Researcher: The target is a YlbF family regulator from Eubacteriales, possibly a single domain, and the binder is a nanobody.

Target: MGTEEKDKGTFSELTEILDKTKDLTVLLKETESYRNYCQSLEKLKARPELYKELNGFRRKNLELQVQDDAADYDDKTEELQKQYKNILMESVVMDFLSSEQAVCRMLREVYDVLYGAIDLDISYMEEE

Starting nanobody: EVQLVESGGGLVQAGGSLRLSCVASGIPRKSFFMAWYRQPPGNERDWVATILGDDPYYADSVKGRFTVSRDNAKNTLYLQMNSLEPEDTATYYCWDFTNLIWGQGTLVTVSS

Where is the site?

Modeller: It is mostly helical, including target Tyr73, Glu78, Gln81 and the hydrophobic Leu88, Met89 and Met94. The structures and outcomes here are computed, not measured. Numbering runs sequentially along each chain, without an antibody scheme. Each design is built on and compared with the template, the best so far.

Researcher: What does Leu52Asn/Thr98Val do, in CDR2 and CDR3?

Modeller: It brings a large predicted loss. Leu52 lies against target Lys82 and Lys85, and Thr98 hydrogen-bonds to target Gln81. Valine lacks that hydroxyl, but the variant cannot be placed reliably, so the cause is uncertain.

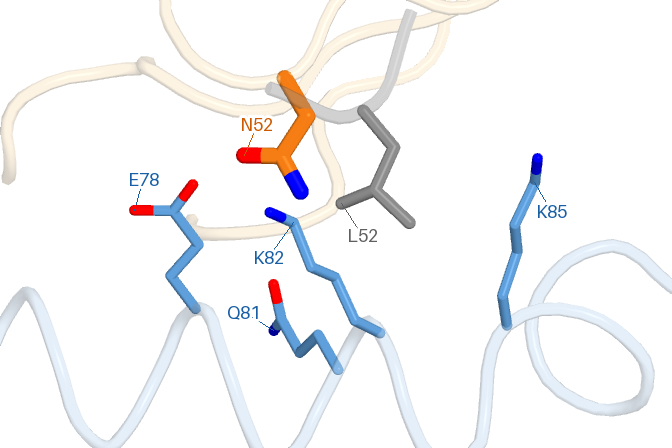
Leu52Asn, old side chain gray and new orange, with target Glu78, Gln81, Lys82 and Lys85 in blue. Throughout, dashed lines are the polar contacts of just the one model drawn; the text counts only contacts that most of the models share.

Researcher: And Arg29Lys, in CDR1?

Modeller: Predicted affinity is about level, so the template stays. Arginine's hydrogen bond and packing with target Tyr73 disappear, while binder Phe32 gains contact with target Asp74, perhaps compensating.

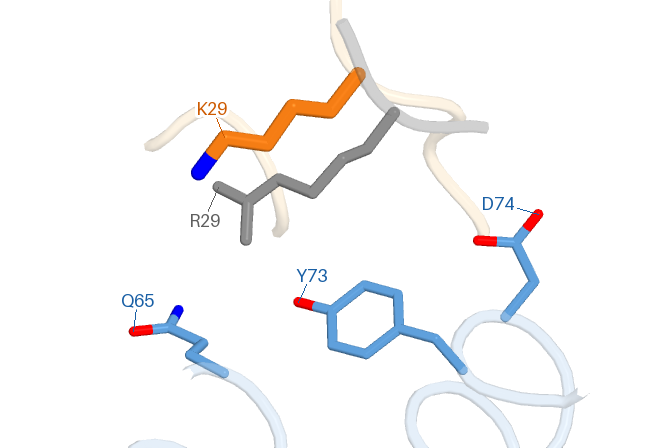
Arg29Lys with target Tyr73 and Asp74.

Researcher: What about Arg29Val?

Modeller: It is inferior by the score. Valine only grazes target Tyr73 and Asp74. Since lysine is tolerated, length or positive charge may matter more than arginine's hydrogen bond.

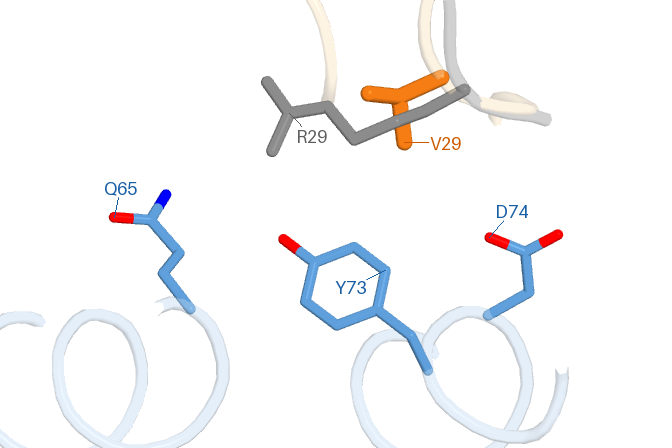
Arg29Val with target Tyr73 and Asp74.

Researcher: How does Thr98Phe fare?

Modeller: Predicted affinity falls. The ring meets target Tyr73 and Thr77, and contacts form elsewhere, but the hydrogen bond to target Gln81 goes. This spot may prefer a small polar side chain.

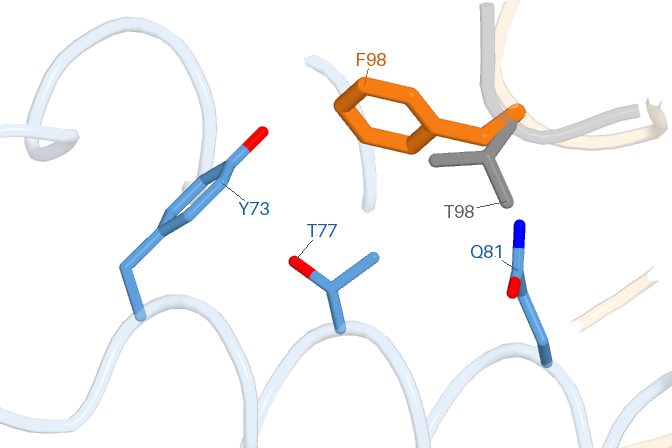
Thr98Phe with target Tyr73, Thr77 and Gln81.

Researcher: And Arg29Met/Phe32Lys/Leu52Glu, across CDR1 and CDR2?

Modeller: That is computed to be unfavorable. The original residues touch target Tyr73, Glu78, Lys82 and Lys85. The new charges look complementary on paper, but no dependable pose emerges to show any pairing.

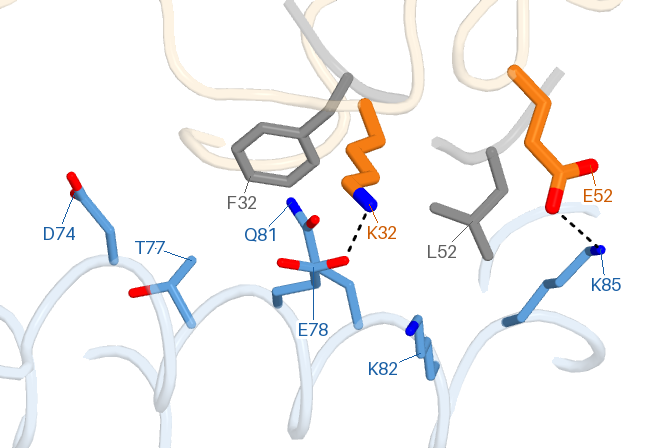
Leu52Glu and Phe32Lys with target Glu78, Lys82 and Lys85.

Researcher: What of Phe32Tyr/Tyr57Lys, in the same loops?

Modeller: Predicted affinity rises, and this becomes the template. Tyr32 keeps the ring against target Glu78. Lys57 gives up contact with target Lys85 but stays on Met89, adding a hydrogen bond to its backbone. The pose shifts, and framework Tyr37 hydrogen-bonds to target Ser98 and the Met94 backbone. Either substitution could be responsible.

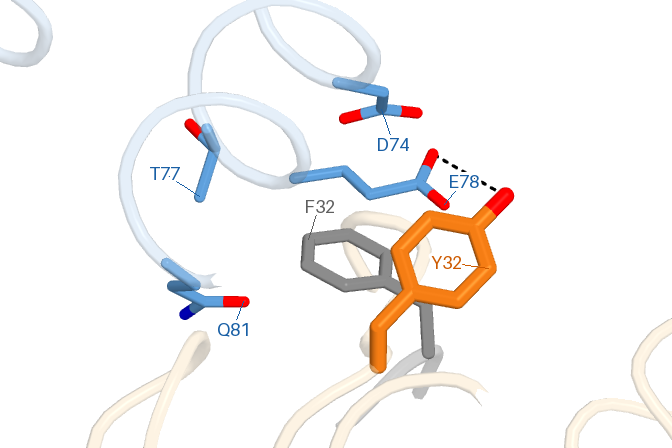
Phe32Tyr with target Glu78 and Gln81.

Researcher: How about Arg29Tyr/Trp95Ser/Phe97His, in CDR1 and CDR3?

Modeller: It is far inferior by the score, with no trustworthy pose. In the template, Arg29 bonds to target Tyr73, while Trp95 and Phe97 together cover target Leu97, Ser98, Gln101 and Ala102. Smaller, more polar replacements plausibly undo that CDR3 packing, though no substitution is isolated.

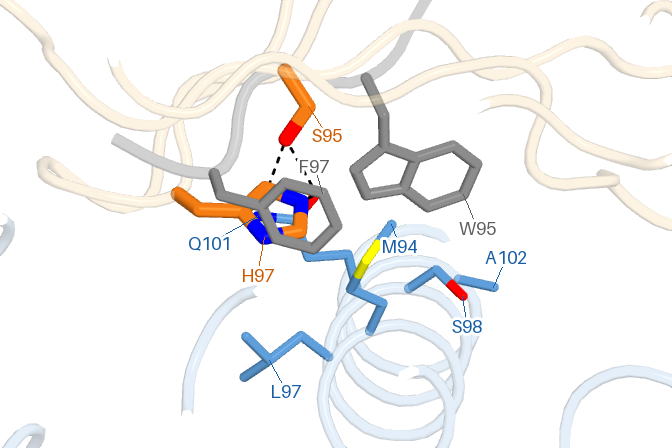
Phe97His and Trp95Ser with target Leu97, Ser98 and Gln101.

Researcher: What does Arg29Lys do on this template?

Modeller: It is about neutral by the score and is not kept. Lysine rests against target Tyr73 without arginine's hydrogen bond, again suggesting that bond is dispensable.

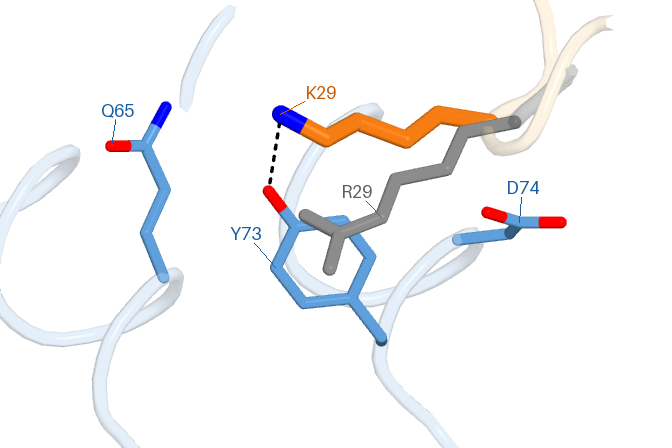
Arg29Lys with target Gln65, Tyr73 and Asp74.

Researcher: And Phe33Leu/Asp96Asn, in CDR1 and CDR3?

Modeller: Predicted affinity is much lower. Beforehand, Phe33 contacts target Gln81 and Leu88, and Asp96 only brushes target Gln101. Afterward, the nanobody's placement is uncertain.

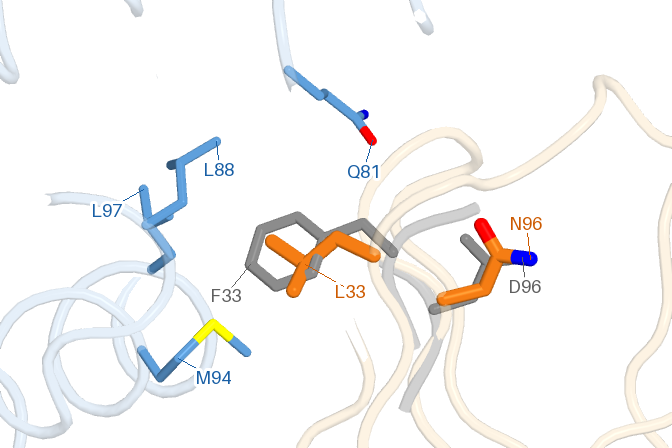
Phe33Leu/Asp96Asn with target Gln81, Leu88 and Met94.

Researcher: What about Phe33Leu alone?

Modeller: It gives a predicted gain and is carried forward. Leucine keeps target Leu88, reaches Met94 and bonds through its own backbone to target Gln81. Its branched shape may fit this hydrophobic patch better. Binder Lys30 also gains a salt bridge to target Glu78. This implicates Asp96Asn in the previous loss, at least in combination, perhaps through loop shape.

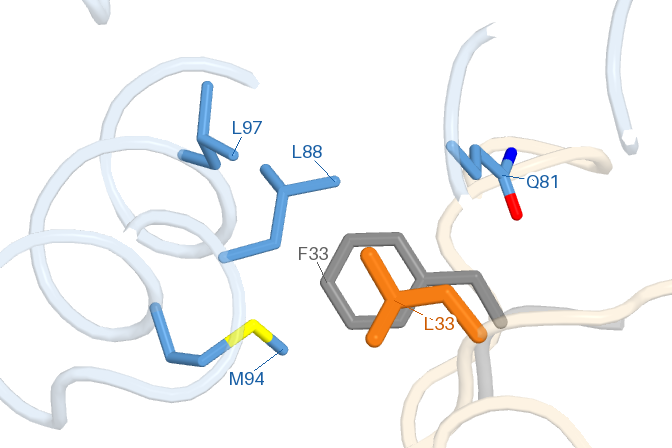
Phe33Leu with target Gln81, Leu88 and Met94.

Researcher: How does Thr98Asn compare?

Modeller: It is superior by the score and joins the template. Local contacts don't explain why: threonine's hydrogen bond to target Gln81 gives way to faint contact with Thr77 and Gln81. Elsewhere, the binder's Lys30 backbone bonds to target Asp74 and binder Thr50 meets target Met89, although Leu33 loses its backbone bond.

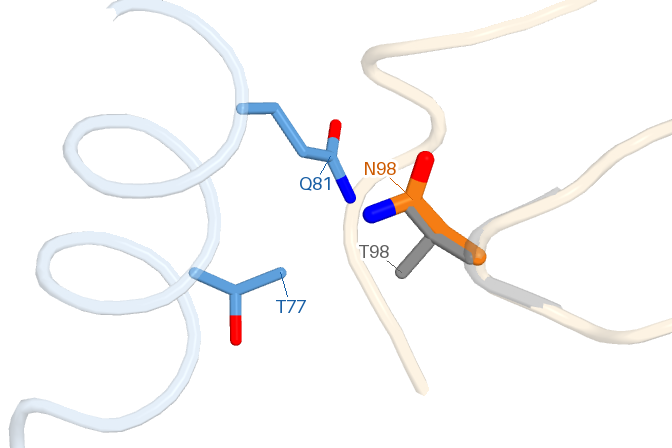
Thr98Asn with target Thr77 and Gln81.

Researcher: And Pro56Thr/Phe97Tyr, in CDR2 and CDR3?

Modeller: Predicted affinity holds about steady, so neither is kept. Either residue at 56 merely skims target Met89. Tyr97 retains packing with target Phe57, Gln81 and Leu97 and adds a hydrogen bond to Asn61, without evident benefit.

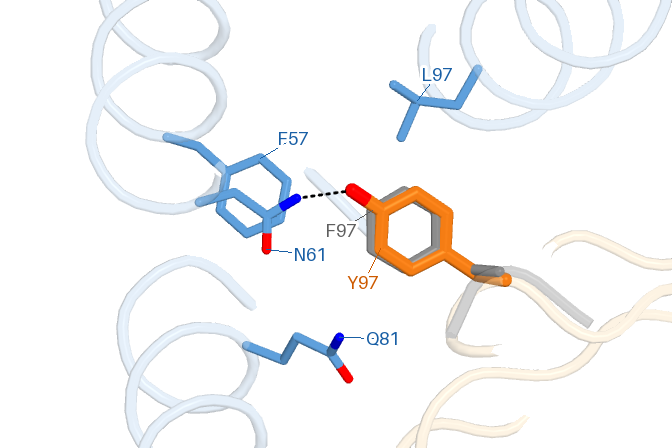
Phe97Tyr with target Phe57, Asn61, Gln81 and Leu97.

Researcher: What about Pro28Ile/Pro56Thr/Leu100Glu, one in each CDR?

Modeller: The set is computed to be favorable and becomes the template. Position 28 still lacks a stable contact, and 56 remains marginal. Glu100 stays against target Gln101 but loses leucine's backbone hydrogen bond, while binder Trp95 gains packing and a hydrogen bond there. Replacing prolines may let the loops settle differently, but the contacts single out no cause.

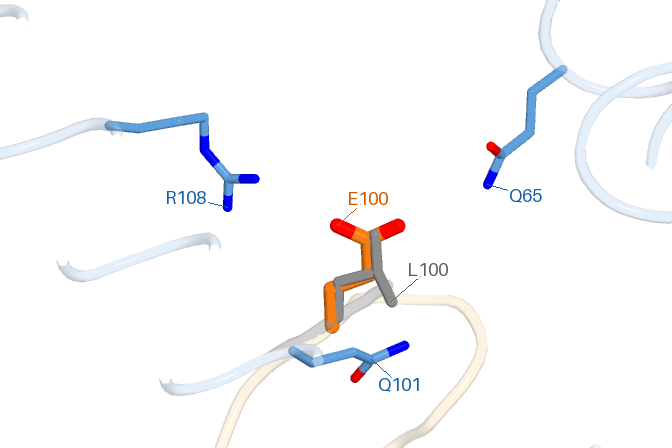
Leu100Glu with target Gln101 and Arg108.

Researcher: How does Thr50Leu/Lys57Tyr/Phe97Trp do, in CDR2 and CDR3?

Modeller: Predicted affinity falls sharply. Leu50 keeps target Met89 and Met94, Tyr57 adds target Lys85, and Trp97 trades target Leu97 for Asn61. Meanwhile binder Leu33 loses target Leu88 and Met94, so the combined bulk may pry it off the hydrophobic patch.

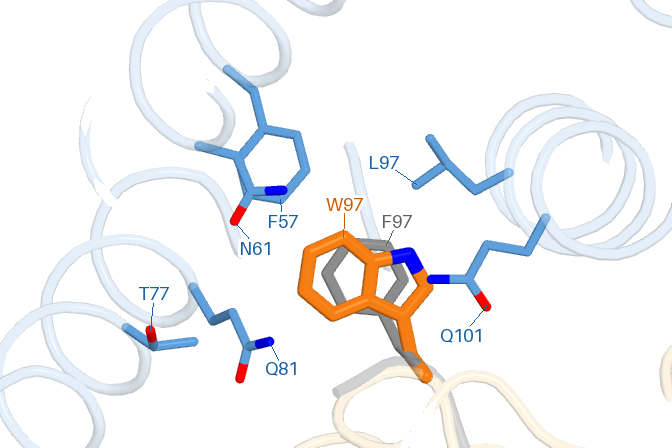
Phe97Trp with target Phe57, Asn61 and Leu97.

Researcher: And Lys30His, in CDR1?

Modeller: The score hardly moves, and lysine stays. Histidine preserves the contacts with target Asp74 and replaces the salt bridge to Glu78 with a hydrogen bond, which may suffice. Binder Leu33 also loses target Leu88.

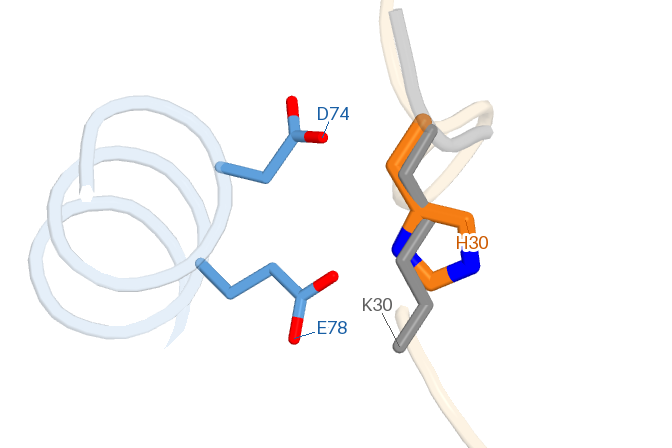
Lys30His with target Asp74 and Glu78.

Researcher: What does Leu33Asn/Leu52Val/Lys57Tyr give?

Modeller: A large predicted loss. The template residues cover target Lys85, Leu88, Met89 and Met94. In a shifted pose, Asn33 bonds to target Gln81, Val52 meets target Lys82, and Tyr57 meets target Lys85. All three leave the hydrophobic patch, which probably contributes.

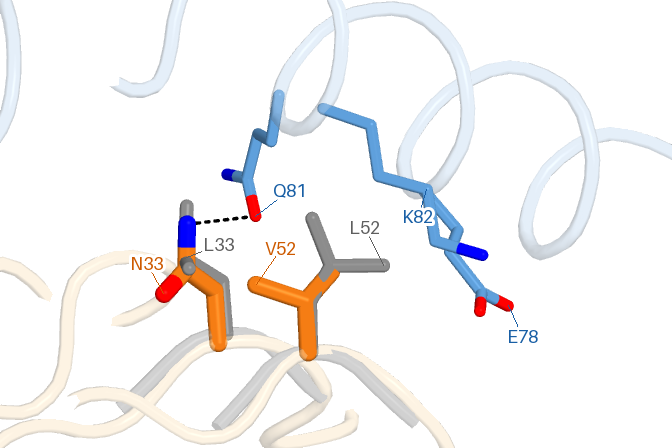
Leu52Val and Leu33Asn with target Glu78, Gln81 and Lys82, the old binder overlaid on the new pose.

Researcher: Which design is best overall?

Modeller: The one carrying Pro28Ile/Phe32Tyr/Phe33Leu/Pro56Thr/Tyr57Lys/Thr98Asn/Leu100Glu. Its predicted affinity is far higher than the starting nanobody's, and its interface is confidently modelled.

Final nanobody: EVQLVESGGGLVQAGGSLRLSCVASGIIRKSYLMAWYRQPPGNERDWVATILGDDTKYADSVKGRFTVSRDNAKNTLYLQMNSLEPEDTATYYCWDFNNEIWGQGTLVTVSS

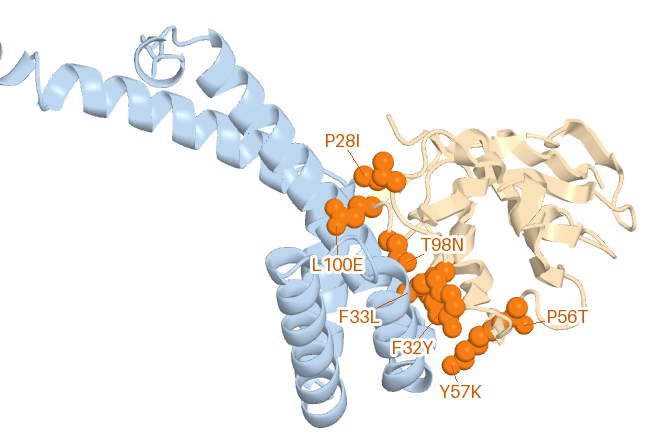
The final complex, target pale blue and binder pale orange, with substituted side chains as orange spheres.

Researcher: What does this target want from a binder?

Modeller: The predictions favor a hydrophobic center, with binder Leu33 and Leu52, assisted by Trp47 and Thr50, covering target Leu88, Met89 and Met94. Beside them, the binder's aromatic Trp95 and Phe97 lie against target Leu97 and Gln101.

Around that center they favor polar partners: binder Lys30 or histidine toward target Asp74 and Glu78, binder Tyr32 against that glutamate, and framework Tyr37 bonding to target Asp95. Binder position 98 suits a small polar residue such as asparagine, which hydrogen-bonds to target Gln81 in the final model. Position 29 accepts arginine or lysine.

They disfavor valine at binder position 29 and phenylalanine at 98. On evidence from combinations only, they also discourage replacing Asp96, putting polar residues at 33 or 52, shrinking the CDR3 aromatics, and crowding the center with larger side chains.